# Mutating a minibinder against PqqD

The target is coenzyme PQQ synthesis protein D (PqqD) from Bacillota.

Target sequence: MKIKEGYLVREIADCYIVVPVGERVIEFKGIMTLNDTGNFIWRCLTEDISYNQLLTSILDEYEIDEVTAKADLDDFIQSARESGVLEE

Starting binder: RKLSKEEIKRLVELMINLINPMWGGEEPSEEDLKEIYGMGVTEEHIDMIFELLKKFIKKGYLSVEYDKNGNPIKIIVEDQEKIDEEIKKIQ

Predicted complex (target, then binder):
Amino acid sequence: MKIKEGYLVREIADCYIVVPVGERVIEFKGIMTLNDTGNFIWRCLTEDISYNQLLTSILDEYEIDEVTAKADLDDFIQSARESGVLEE
Amino acid sequence: RKLSKEEIKRLVELMINLINPMWGGEEPSEEDLKEIYGMGVTEEHIDMIFELLKKFIKKGYLSVEYDKNGNPIKIIVEDQEKIDEEIKKIQ
Repeated sequence: MKIKEGYLVREIADCYIVVPVGERVIEFKGIMTLNDTGNFIWRCLTEDISYNQLLTSILDEYEIDEVTAKADLDDFIQSARESGVLEE
Repeated sequence: RKLSKEEIKRLVELMINLINPMWGGEEPSEEDLKEIYGMGVTEEHIDMIFELLKKFIKKGYLSVEYDKNGNPIKIIVEDQEKIDEEIKKIQ
């Protein structure tokens, strides 16, 4: 899975905003804001990565347990699917 | 392509109108998205606009309203004349 090309992430007011460019502007359904963990996951998804590789990257970056990391990753994936930014 | 100062001013407005509904859990205006598309906005334009927005917040020309949990919910225009002055200085 990876993020579709044509989406940018930019920070404002201590929040990360997903911004479409080019043809993605037309299909953009709004609303994906990211916290720090979400921004990290987004950066990992700039290239194709498996769920398990991504989970491993989260666990290596953060001192959190696997249950919390899976919940955060599953929430991100659901939001990315609903926003139409995820290519699986 | 390089945006005119009028286009930069309009894109600042459009970006605020994109962000505000997003923080409110609402979809952005289809008309605003069409206008952004028609301008041919590039990554470099987005970079410039976000740097301007952060500068305007720092200087108090824009302010951010937060909810009780500290999450941003709205950008408010405090001083449009100062924003216009800053845009005229670009380049």

Nothing here was measured: all structures and outcomes are computed predictions.

## Trial 1: E43->D and D47->E

In the binder's third helix, E43 and D47 both form salt bridges with target R10, and E43 also rests on target L8. The pair of mutations is likely detrimental to binding, relative to the starting design, and is dropped.

D43 keeps L8, but both salt bridges disappear. Since the charges are unchanged, reach and geometry probably matter here.

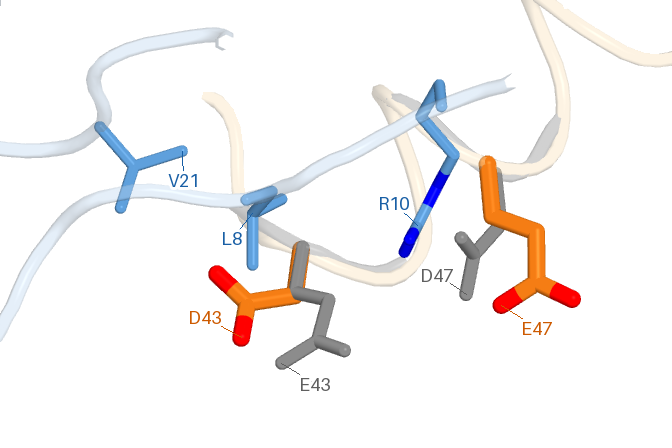
E43->D and D47->E near target L8, R10 and V21, with old side chains gray, new ones orange and target residues blue. Dashes in these pictures mark polar contacts in a single prediction; the text goes by what most predictions agree on, which may be fewer bonds.

## Trial 2: P21->A and M48->L

Neither binder P21, in the first helix, nor M48, in the third, has a steady target contact. These mutations are expected to raise affinity, and both are carried forward.

The new residues also stay off the target, but binder L18 gains target F28 and binder I19 gains target I12. Removing a proline may let the first helix settle differently, though its effect isn't separated from that of M48->L.

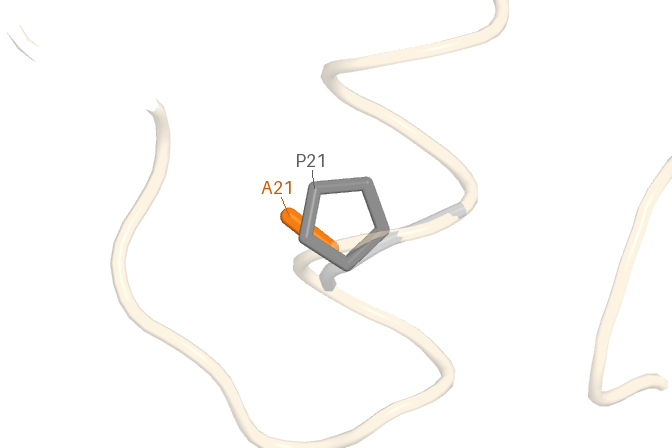
P21->A, with no target residue close enough to draw.

## Trial 3: L33->V and I57->T

Binder L33, in the second helix, sits against target V25, and I57, in the third, against target I12. Swapped into the best design so far, these changes impair predicted binding and are discarded.

V33 still reaches V25, but T57 and binder I19 both lose I12. Smaller, more polar threonine plausibly covers that hydrophobic side chain less well.

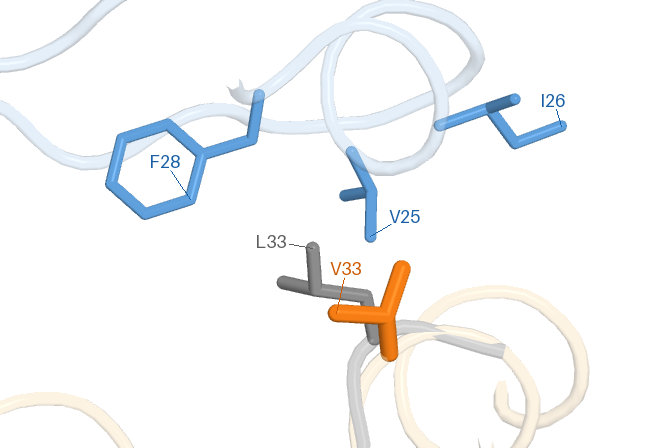
L33->V beside target V25, I26 and F28.

## Trial 4: P28->A and I75->Q

Binder loop residue P28 lies against target F28 and G30, while strand residue I75 only grazes target I12. Here the mutations keep predicted binding about steady, and neither is adopted.

A28 leaves the target, Q75 remains peripheral, and the first helix sheds some packing as binder M22 moves from target F28 to I31. The proline's contacts appear dispensable.

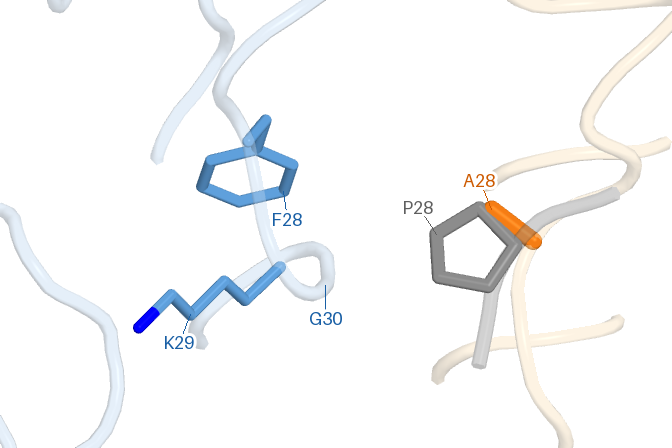
P28->A near target F28, K29 and G30.

## Trial 5: M22->H, D47->Y and P72->M

Binder M22 touches target I17 and F28, D47 pairs with target R10, and loop residue P72 meets target A13. The triple mutant is likely a far poorer binder than the best design so far and is set aside.

H22 contacts target I31 and hydrogen bonds to its backbone, Y47 hardly reaches R10, and M72 adds target C15. Binder L18 loses target F28, while I19 and W23 lose target I12. That lost hydrophobic packing may contribute, but no single mutation can be blamed.

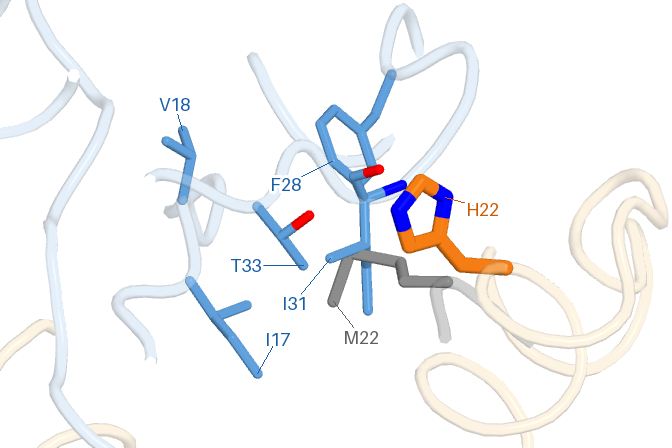
M22->H among target I17, V18, F28, I31 and T33.

## Trial 6: I19->T, F50->W and P72->D

Binder I19 contacts target I12, F50 lies across target R10, I12 and V19, and P72 touches target A13. This combination is likely very detrimental to binding and is rejected.

The complex can't be modelled reliably, so there are no new contacts to interpret. Crowding by tryptophan, or polar groups replacing nonpolar contacts, are possible causes.

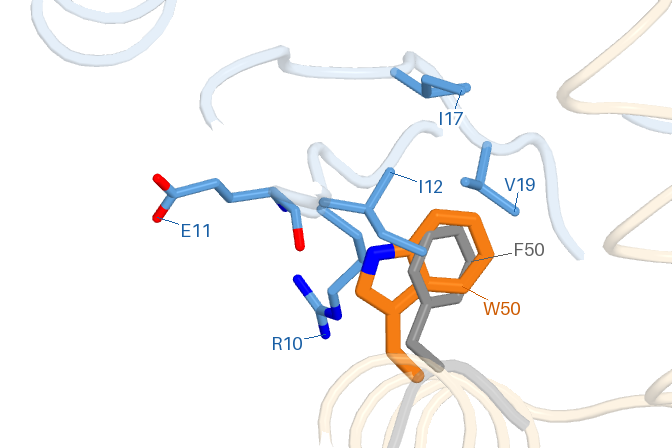
F50->W with target R10, I12, I17 and V19.

## Trial 7: L18->I, D47->L and P72->Q

Binder L18 leans on target F28, D47 bridges to target R10, and P72 sits by target A13. These mutations are expected to lower affinity sharply and are not kept.

L47 touches R10 without a charge pair, and Q72 hydrogen bonds to the A13 backbone. I18 has no steady contact, and binder W23 loses target I12 and I17, suggesting that the first helix sits less snugly.

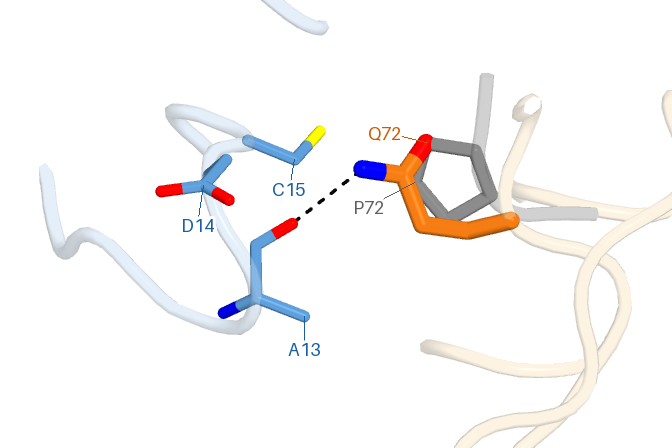
P72->Q beside target A13, D14 and C15.

## Trial 8: M22->Q and G38->N

Binder M22 rests on target I17 and F28, while G38, in the second helix, has no steady target contact. Swapped into the best design so far, the changes boost predicted binding, and both stay.

Q22 and binder L18 now meet target I31, and binder F50 adds target I17, although I19 and W23 lose target I12. N38 stays off the target. This reshuffling doesn't clearly explain the gain.

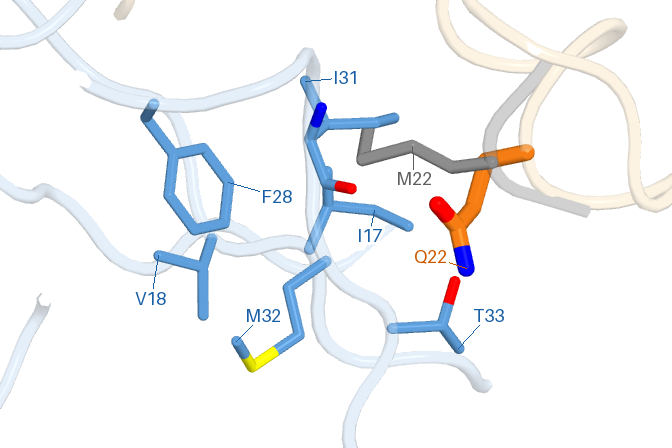
M22->Q near target I17, F28, I31 and M32.

## Trial 9: D47->Y and F50->M

Binder D47 pairs with target R10, and F50 covers target R10, I12, I17 and V19. Here the mutations greatly lower predicted binding and are dropped.

Y47 rests against R10, M50 loses V19, and binder E43 also loses its salt bridge. Despite some new first-helix contacts, leaving R10 without either acidic partner while removing the aromatic ring is probably costly.

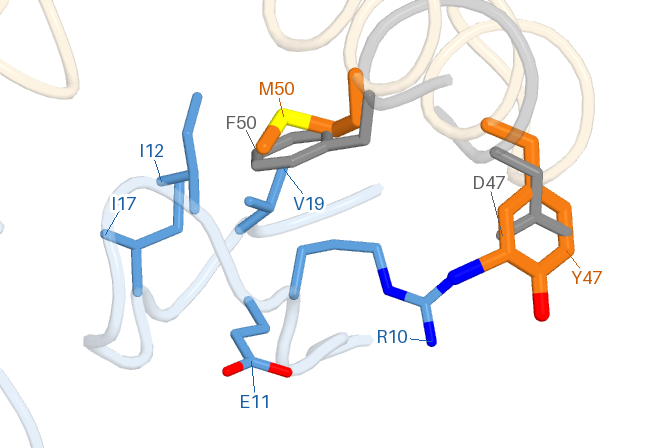
F50->M and D47->Y facing target R10, I12, I17 and V19.

## Trial 10: P28->K, D47->S and I57->L

Binder P28 touches target K29 and G30, D47 bridges to target R10, and I57 contacts target I12. This variant is likely a poorer binder than the best design so far, which stands.

K28 retains only G30, S47 hydrogen bonds to R10, and L57 keeps I12. Placing a lysine near target K29 could be unfavorable, but the contacts don't settle the cause.

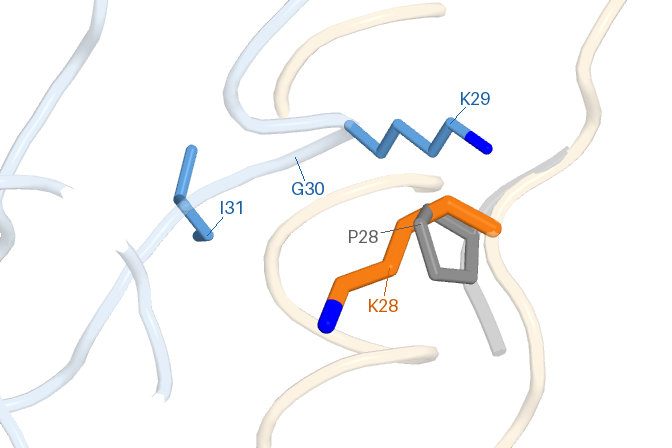
P28->K beside target K29, G30 and I31.

## Trial 11: L18->F, E26->D and L33->M

Binder L18 touches target I31, loop residue E26 has no steady contact, and L33 sits on target V25. The set is likely beneficial for binding and becomes the best design so far.

F18 spreads across target I17, V19, P20 and F28. Binder M15 gains target V19, and I19 gains target I12 and I17, though a few contacts elsewhere fade. D26 just brushes target I31, and M33 keeps V25. A ring filling this hydrophobic patch is the most plausible explanation, although F18 isn't tested alone.

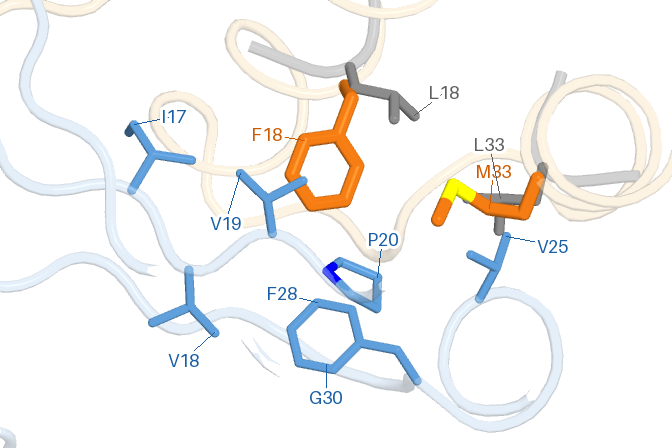
L18->F and L33->M with target I17, V19, P20, V25 and F28.

## Trial 12: Q22->E, E27->S and E43->N

Binder Q22 now hydrogen bonds to the backbone of target G30 and M32, and loop residue E27 skims target I31. E43 contacts target L8 and pairs with R10. The mutations are expected to lower affinity and are discarded.

E22 touches I31 and keeps the M32 bond but loses G30, perhaps because glutamate lacks glutamine's amide donor. S27 stays marginal, and neutral N43 keeps L8 without the salt bridge. Either polar loss could matter.

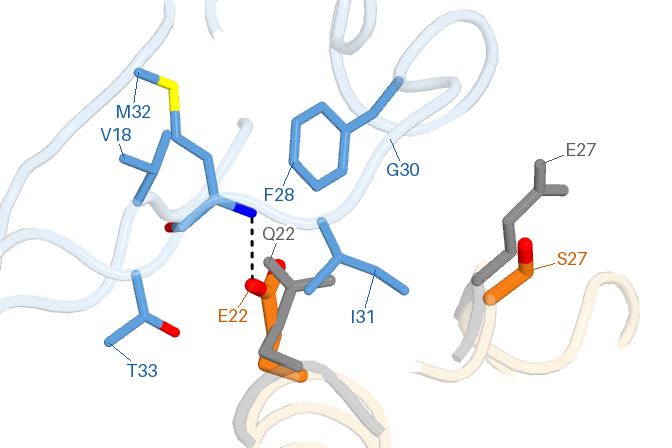
Q22->E and E27->S near target G30, I31 and M32.

## Trial 13: F18->V, D26->V and Y37->T

Binder F18 fills its hydrophobic patch, and D26 grazes target I31. Y37, in the second helix, covers target G22, E23, V25 and I26 and hydrogen bonds to E23. Swapped in, these changes severely impair predicted binding and are rejected.

Neither valine holds a steady contact, and T37 reaches only I26. The small side chains probably can't span the surfaces the rings covered.

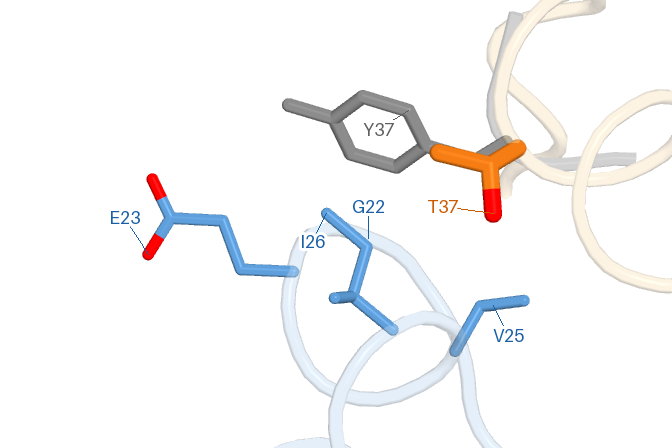
Y37->T facing target G22, E23, V25 and I26.

## Trial 14: F50->L and K54->N

Binder F50 lies on target R10, I12 and V19, while K54, a turn further along, hydrogen bonds to the target E11 backbone. Here the pair lowers predicted binding and is not kept.

N54 keeps that bond, adds one to the target A13 backbone and touches I12. However, L50 retains only R10, and binder W23 and V64 lose A13. The extra bonding apparently can't offset the lost packing.

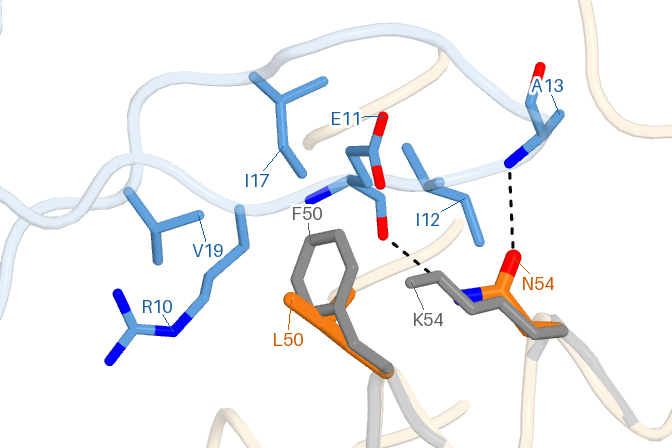
F50->L and K54->N along target R10, E11, I12, A13 and V19.

## Trial 15: M15->Q and Y66->F

Binder M15, in the first helix, contacts target V19, and strand residue Y66 brushes target A13. The result is likely on par with the best design so far, which stays unchanged.

Q15 only skims V19, F66 has no steady contact, and binder F18 loses V19. Both mutated positions seem to be tolerant edges of the interface.

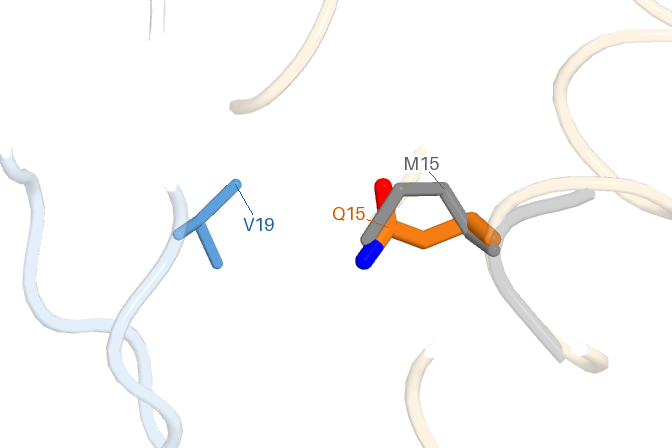
M15->Q next to target V19.

## Trial 16: I46->V and D47->G

Binder I46, in the third helix, touches target L8 and V19, and D47 pairs with target R10. The mutations are likely neutral for binding and are not adopted.

V46 keeps both contacts, while G47 scarcely touches R10. The D47 salt bridge thus looks dispensable here, perhaps because binder E43 still pairs with R10. Its loss alone probably doesn't explain the earlier setbacks.

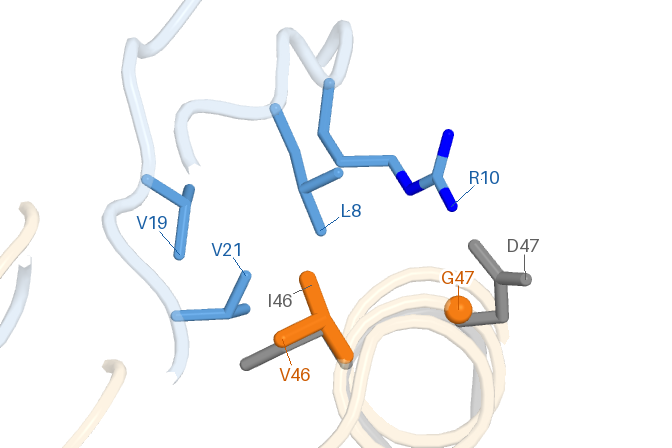
I46->V and D47->G near target L8, R10, V19 and V21.

## Trial 17: Q22->M and M33->Y

Binder Q22 bonds to the backbone of target G30 and M32, and M33 rests on target V25. These mutations are expected to lower affinity and are dropped.

M22 touches target F28, I31, M32 and T33 but loses the hydrogen bonds. Y33 keeps V25, and binder I19 loses target I17. This hints that glutamine's polar bonds are worth more than the added packing, though Y33 may contribute.

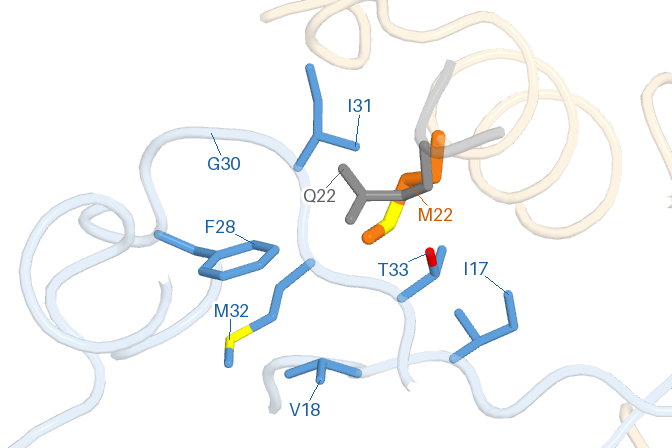
Q22->M among target F28, G30, I31, M32 and T33.

## Trial 18: Q22->Y and W23->Y

Binder Q22 holds the same backbone bonds, and its neighbor W23 covers target I12, A13, C15 and I17. Swapped into the best design so far, the tyrosines impair predicted binding and are discarded.

Y22 packs broadly and hydrogen bonds to the backbone of target Y16, V18 and M32, but Y23 retains only C15. Losing tryptophan's wide coverage may outweigh those additions.

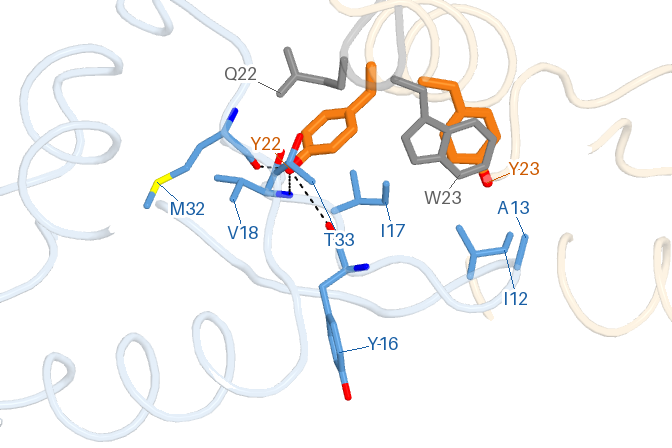
Q22->Y and W23->Y with target I12, A13, Y16, I17, V18 and M32.

## The resulting design

The overall best comes from trial 11 and carries L18->F, P21->A, M22->Q, E26->D, L33->M, G38->N and M48->L. It is predicted to bind far better than the starting design, with a confidently modelled interface.

Final binder: RKLSKEEIKRLVELMINFINAQWGGDEPSEEDMKEIYNMGVTEEHIDLIFELLKKFIKKGYLSVEYDKNGNPIKIIVEDQEKIDEEIKKIQ

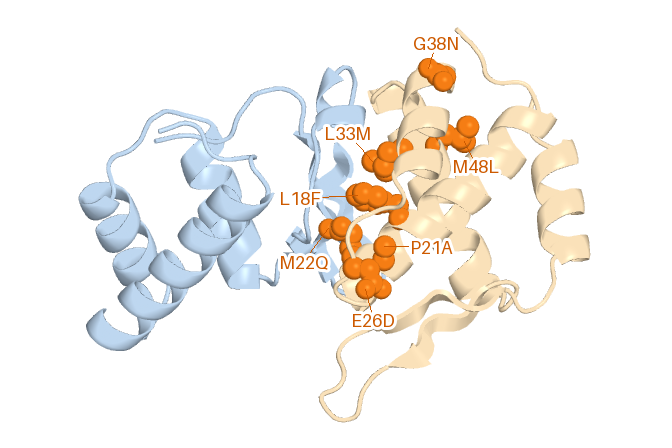
The final complex, with the target pale blue, the binder pale orange and side chains that differ from the start as orange spheres.

## What PqqD wants from a binder

The predictions favor broad hydrophobic coverage of target I12, I17 and V19. Aromatic binder residues F18, W23 and F50 supply much of it, supported by aliphatic I19, I46, L53 and I57. Binder Y37, with nonpolar M33 and I36, covers the target helix around V25.

Among polar contacts, they favor glutamine at binder position 22, facing the backbone of target G30 and M32, and glutamate at 43, reaching target R10. Binder positions 15, 46, 47, 66 and 75 each tolerate at least one substitution.

They argue against shrinking the aromatic side chains, replacing F50 even with tryptophan, leaving target R10 without an acidic partner, or trading broad packing for extra hydrogen bonds. Every trial combines mutations, so these preferences for individual positions remain inferences.